# Tuning a nanobody against a bacterial Aha1-like domain

The target is a bacterial protein with an Activator of Hsp90 ATPase homologue 1/2-like C-terminal domain.

Target sequence: MTETKSIVVERLIPYSAEKIWRALTVPALVGEWLMQNDFAAQEGHRFTFRATPVPGWSGVTNCMVLKVEAPRLLAYSWGDGTESDSGLKTVVTWLLTPEGMATRVRMEQSGFRPADERGYIGMGSGWPRILERLEQVTSKQT

Starting nanobody: EVQLVESGGGLVQAGGSLRLSCVASGIDLSDFYMAWYRQPPGNERDWVATIWGGTTEYADSVKGRFTVSRDNAKNTLYLQMNSLEPEDTATYYCWDFWGDIWGQGTLVTVSS

Modelled complex:
């Protein structure tokens, strides 16, 4: 039995699910709040996130879109388990739940194994700031 | 906007010590993945040390001589450099991983 753990971050963002969905799925917008990428909202689409390399990570994360239910649910793999991906093989899931004129945005990154402690701590420290940036990028859409 | 400013570089004789500072604005350092890098003259930028949460890591070439720490009240990252050698001569940069933000660097020159 493989024990895994998840990072879960939630934020109530004062915009519609449709507006937030655009920020989650338009590659140029994703690049503003997350990382350089070639994302497309098509199940099975393979893409990468790219940033400056650090020890244990090549600066490239290989991803594949797993589920798209606009504007409610987006899931993609984060890493394919190779050494160039820091060995991560996780899934990022975005769930958008309308709450009045706002939307509750829930991000879960699941599948961290005991050997993935560096990635778990590193990603966990970053996601709250990343969700703040998601709100900022969303607010700039008119 | 995240902004990083390094200071504390200078000329020091071999065997000496320096403490570098990196003052951050626009982020709370206690929650962020930060690193020190250095660029020796005419060479590529090399990793020196990382701090994330309460965990620190060091390049083999500086282990036991360099210590990274942070002062959350001052929002400042430090690099204490002891037993300096001429090969430590470089411009030292701090770096915010999640924002991909670099400071402008501070020069350390170690003379024999």
């Amino acid at each position: 039995m493989t024990e895994t753990k998840s990072i879960v971050v939630e934020r109530l963002i004062p915009y519609s699910a449709e507006k937030i969905w655009r920020a989650l799925t338009v590659p140029a917008l994703v690049g503003e709040w997350l990382m350089q990428n070639d994302f497309a909202a098509q199940e099975g689409h393979r893409f990468t996130f790219r940033a400056t390399p650090v020890p244990g990570w090549s600066g490239v994360t290989n991803c594949m879109v797993l589920k798209v239910e606009a504007p409610r649910l987006l899931a993609y793999s984060w890493g394919d388990g190779t050494e160039s991906d820091s060995g991560l093989k996780t899934v990022v899931t975005w769930l958008l739940t309308p709450e009045g004129m706002a939307t509750r945005v829930r991000m879960e990154q699941s599948g961290f194994r005991p050997a993935d402690e560096r990635g778990y701590i590193g990603m966990g420290s970053g996601w709250p700031r990343i969700l703040e940036r998601l709100e900022q990028v969303t607010s700039k859409q008119t | 906007e995240v902004q990083l400013v390094e200071s504390g570089g200078g000329l020091v004789q071999a065997g000496g010590s320096l403490r570098l500072s990196c003052v951050a604005s626009g982020i709370d350092l206690s929650d962020f993945y930060m690193a020190w890098y250095r660029q020796p003259p005419g060479n590529e930028r090399d990793w020196v040390a990382t701090i994330w949460g309460g965990t620190t890591e060091y390049a083999d070439s500086v282990k036991g001589r360099f210590t990274v720490s942070r002062d959350n009240a001052k929002n400042t990252l430090y690099l204490q450099m002891n037993s300096l050698e001429p090969e430590d001569t470089a411009t030292y940069y701090c770096w915010d991983f999640w924002g991909d933000i670099w400071g402008q660097g501070t020069l350390v020159t170690v003379s024999s």

The site has a helical face, including target E117, R118, I121, G122, S125 and R129, and a loop region, including target T52, V54, P55 and W57. Numbering runs sequentially along each chain, without an antibody scheme. All structures and binding changes here come from computer models, not experiments. Each mutant is built from and compared with the best design so far, the incumbent.

## 1. F32E + W98S + G99D

Binder F32 rests against target R129, and G99 grazes R129 and R133. Binder W98 packs against target M123, G126 and I130 and hydrogen-bonds to the G122 backbone. What happens when all three turn polar?

Result: The predicted effect is negative, and the mutant cannot be placed confidently. Acids near arginines look attractive, but may not repay the loss of two aromatic side chains.

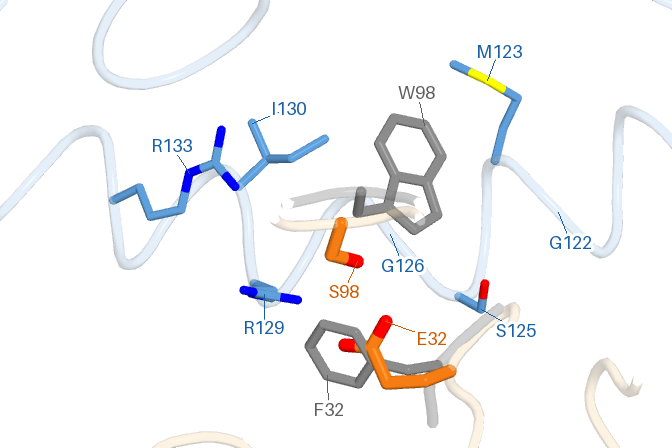
W98S and F32E overlaid on the earlier pose near target G122, M123 and R129, with old side chains gray, new ones orange and target residues blue. Throughout, dashed lines are the polar contacts of just the one model drawn; the text counts only contacts that most of the models share.

## 2. W52I

In CDR2, binder W52 lies against target R118 and I121. How does a smaller, branched hydrophobe fare?

Result: The predicted effect is positive, and W52I joins the incumbent. I52 keeps only the I121 contact, while binder W98 gains a hydrogen bond to target S125. Removing the bulky ring may let the nanobody settle better against the helix.

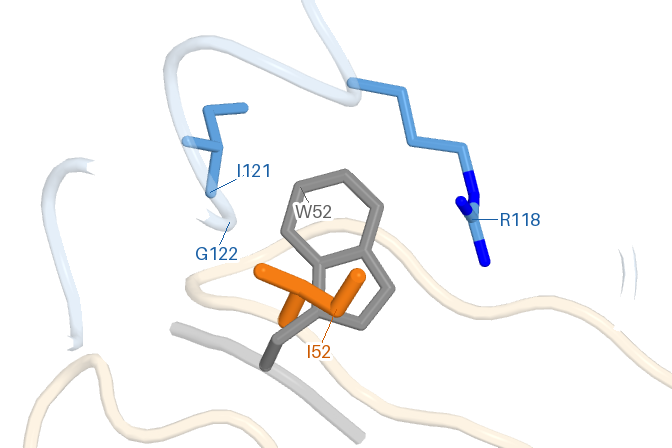
W52I beside target R118, I121 and G122.

## 3. I52F + E57S + G99R

Binder I52 touches target I121, E57 forms a salt bridge with R118, and G99 sits near R129 and R133. What do a ring, a hydroxyl and a positive charge do here?

Result: The predicted effect is strongly negative, with no reliable pose. Losing an acid and adding a base probably both suit this arginine-rich face poorly, though this mutant cannot separate them.

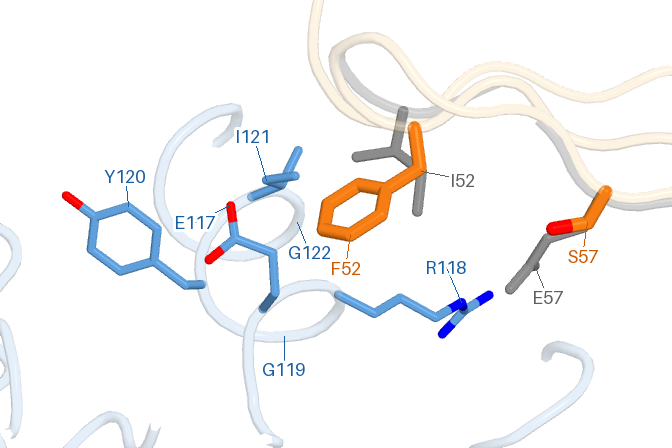
I52F and E57S overlaid on the earlier pose near target R118 and I121.

## 4. I52V + E57L + F97L

Alongside the I52 and E57 contacts with the helix, binder F97 packs against target V54 and W57. Can aliphatic replacements do these jobs?

Result: The model finds no convincing pose, and the predicted effect is strongly negative. Leucine cannot form a salt bridge, and the other two substitutions shrink hydrophobic side chains. Any of these could contribute.

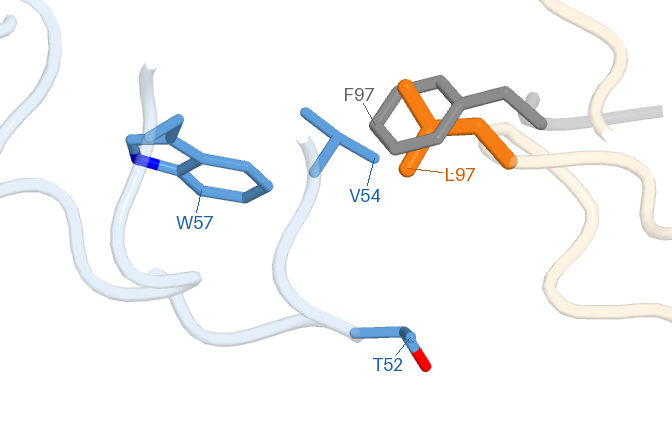
F97L beside target T52, V54 and W57.

## 5. E57S

Binder E57 both packs against target R118 and pairs with its charge. What does serine do on its own?

Result: This substitution alone has a strongly negative predicted effect and leaves the pose uncertain. Serine is short and neutral, so the lost salt bridge is the likely cause. That could be enough to explain mutant 3.

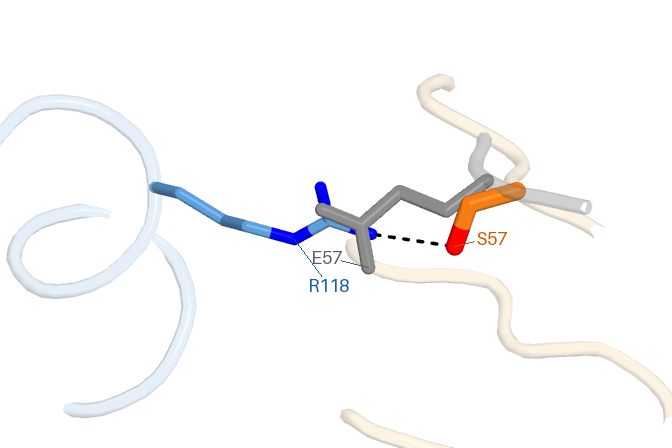
E57S beside target R118.

## 6. D31T

In CDR1, binder D31 only brushes target S125. Does its charge matter?

Result: The predicted effect is neutral, and the incumbent stays. Threonine makes the same glancing contact, suggesting that this position contributes little with either residue.

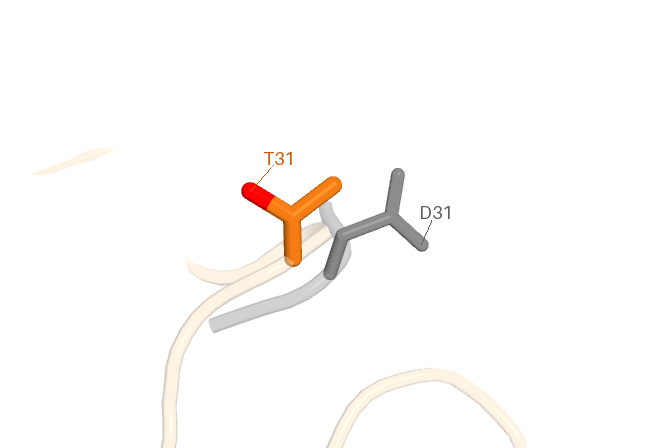
D31T, with no target residue close enough to be drawn.

## 7. G99R

Binder G99, in CDR3, makes only faint contact with target R129 and R133. How does arginine alone fare here?

Result: The predicted effect is strongly negative, and no dependable pose emerges. Repulsion from the target arginines is plausible. However, the acidic substitution in mutant 1 was also part of a setback, so space or glycine's backbone flexibility may matter too.

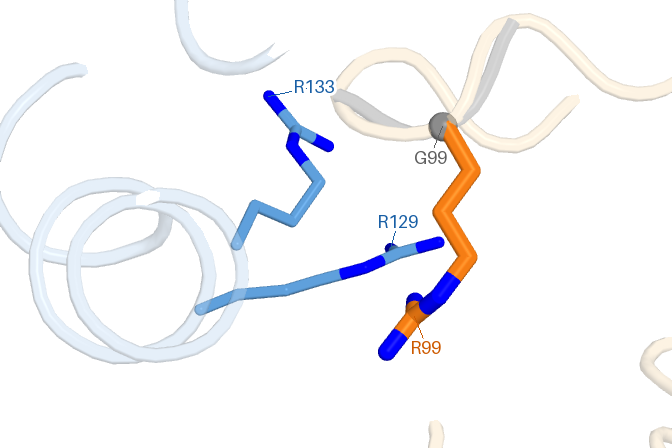
G99R overlaid on the earlier pose near target R129 and R133.

## 8. F97Y + W98Y + G99Q

Binder F97 meets target V54 and W57, and G99 borders the arginines. Between them, W98 packs against target M35, M123, G126 and I130 and hydrogen-bonds to G122, S125 and R133. Are two tyrosines and a glutamine suitable replacements?

Result: The pose becomes uncertain, with a strongly negative predicted effect. Tyrosine may bring an unwanted hydroxyl to position 97 and fail to match tryptophan's shape at 98. Losing the glycine could also be responsible.

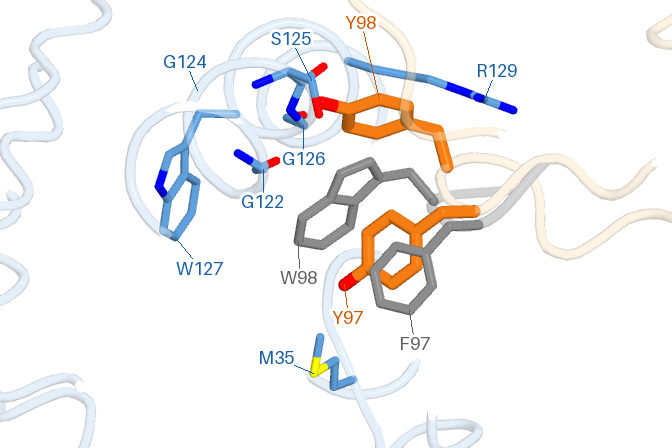
W98Y and F97Y overlaid on the earlier pose near target M35, G122, S125 and G126.

## 9. I27L + D31T + T55W

These binder residues sit on the fringe: I27 near target R129, D31 near S125 and T55 near I121. What comes of changing all three?

Result: The predicted effect is positive, and all three substitutions enter the incumbent. Binder W55 now packs against target E117, R118 and I121, while L27 and T31 remain peripheral. Binder Y33 also gains a hydrogen bond to R118, and I52 reaches G122.

The broad tryptophan ring is the likeliest contributor, since it can cover both isoleucine and the carbon stems of charged side chains. D31T was neutral alone, but T55W and I27L are not tested separately.

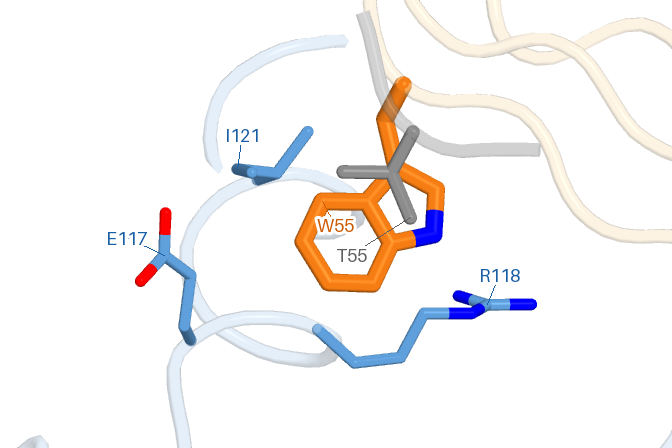
T55W beside target E117, R118 and I121.

## 10. L27K + T31E + Y33L

Binder L27 and T31 skim target R129 and S125, while Y33 hydrogen-bonds to R118 and packs against G122. How does CDR1 respond to two charges and a leucine?

Result: A strongly negative effect is predicted, without a trustworthy pose. Leucine cannot make the tyrosine's hydrogen bond, and lysine may be repelled by R129.

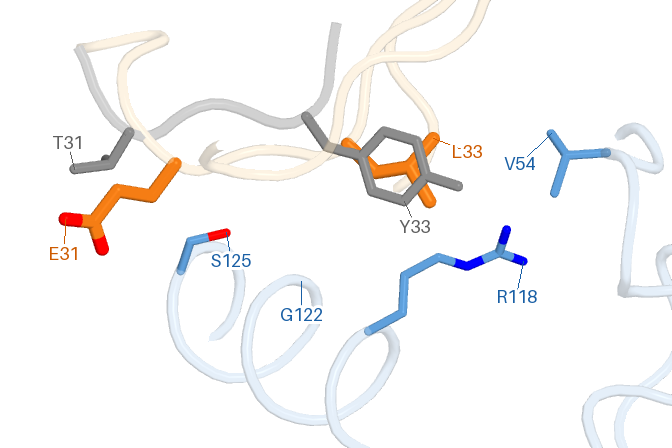
Y33L and T31E near target R118, G122 and S125.

## 11. W95Y + G99F + D100I

Binder W95 lies against target T52 and V54, D100 hydrogen-bonds to T52, and G99 remains near the arginines. What does this reshaping of CDR3 do?

Result: The predicted effect is strongly negative, and the mutant's placement is unresolved. A smaller ring at 95, a lost hydrogen bond at 100 and added bulk at 99 are all possible causes.

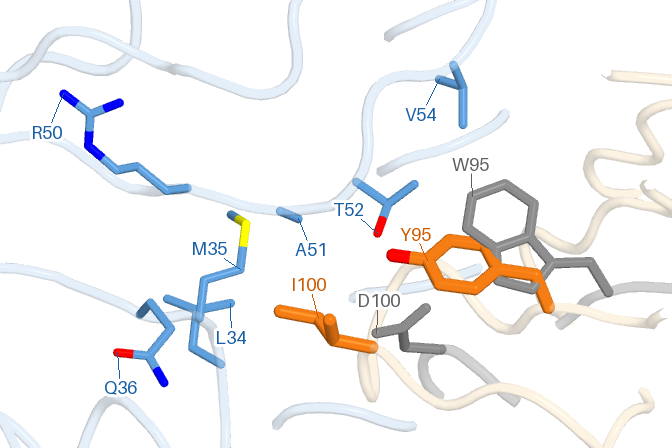
W95Y and D100I near target M35, T52 and V54.

## 12. Y33R + E57Q + D96L

Binder Y33 and E57 both engage target R118, while D96 forms a salt bridge with R129. Can other side chains partner these arginines?

Result: No confident arrangement is found, and the predicted effect is strongly negative. The mutant removes both salt bridging acids and puts a positive charge near R118, probably spoiling the charge match.

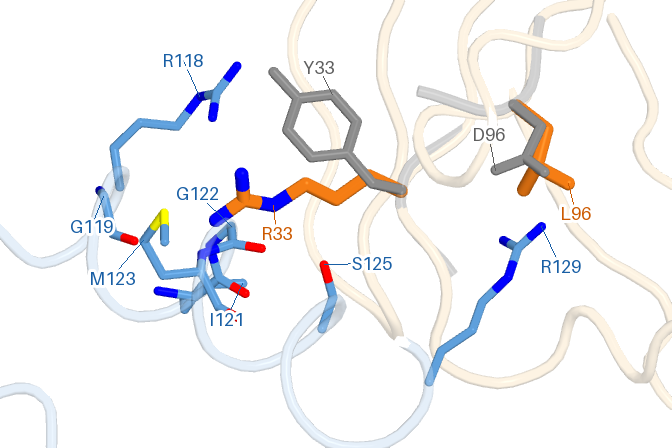
Y33R and D96L overlaid on the earlier pose near target R118, G122 and R129.

## 13. F32H + I52N + F97H

Binder F32 contacts target R129, I52 contacts I121 and G122, and F97 contacts V54 and W57. How do polar residues of roughly similar size compare?

Result: The predicted effect is strongly negative, with the pose in doubt. Burying polar groups without suitable partners is costly, which may explain why similar size is not enough.

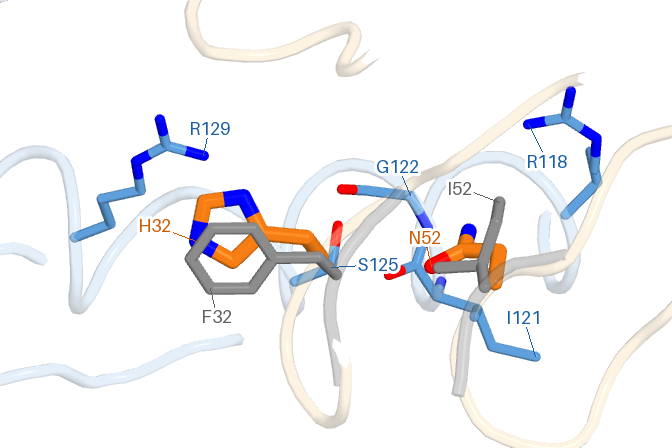
I52N and F32H overlaid on the earlier pose near target I121, G122 and R129.

## 14. L27I + I52Q + G99L

Binder L27 and G99 lie at the edge near target R129, while I52 covers I121 and G122. What follows from restoring I27 and changing the other two?

Result: Again the predicted effect is strongly negative and the pose unreliable. I27 was present in earlier incumbents, so suspicion falls mainly on the polar Q52 and the loss of G99.

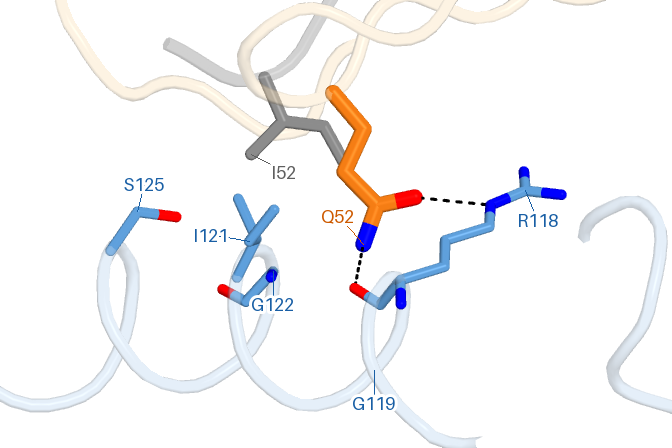
I52Q near target R118, I121 and G122.

## 15. Y33G

Binder Y33 hydrogen-bonds to target R118 and rests on G122. What happens without its side chain?

Result: The predicted effect is strongly negative, and the model cannot settle on a pose. Glycine gives up both contacts and may loosen CDR1. This fits a need for tyrosine's ring and hydroxyl, also lost in mutants 10 and 12.

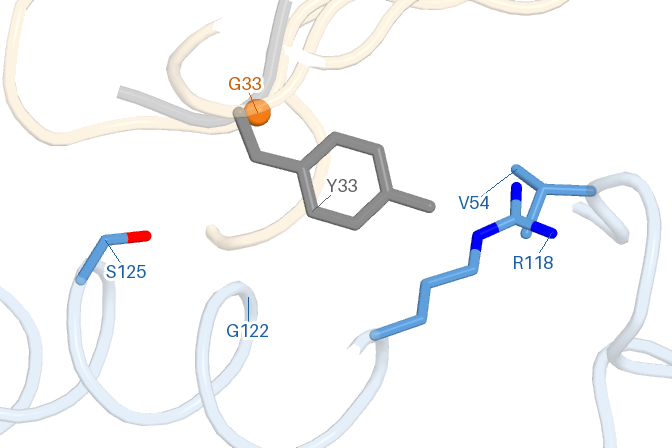
Y33G near target R118 and G122.

## What this target wants

The best design is mutant 9, carrying I27L + D31T + W52I + T55W. It is predicted to bind far better than the starting nanobody, with moderate confidence in the modelled interface.

Final nanobody: EVQLVESGGGLVQAGGSLRLSCVASGLDLSTFYMAWYRQPPGNERDWVATIIGGWTEYADSVKGRFTVSRDNAKNTLYLQMNSLEPEDTATYYCWDFWGDIWGQGTLVTVSS

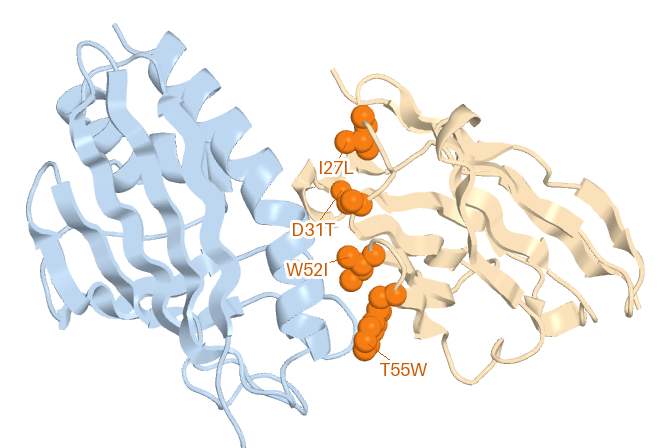
The final complex, with the target pale blue, the binder pale orange and side chains that differ from the start as orange spheres.

The predictions favor surrounding target R118 with an acid at binder position 57 and a tyrosine at 33, each supported by a single substitution. Nearby, they favor compact isoleucine at 52 and probably a broad ring at 55 to cover target I121.

Binder W98 sits against the helical face, while F32 and the acidic D96 meet target R129. Binder W47, W95 and F97 supply aromatic packing against the target's loops, and D100 adds a hydrogen bond. These roles rest on modelled contacts, since none of these residues is changed alone.

The predictions argue against removing the salt bridges, adding positive charge near the target's arginines or making the hydrophobic contacts polar. They also favor keeping binder G99: every mutant that replaces it fares worse, although only arginine is tested alone. A faint contact does not always mean that a position is free to change.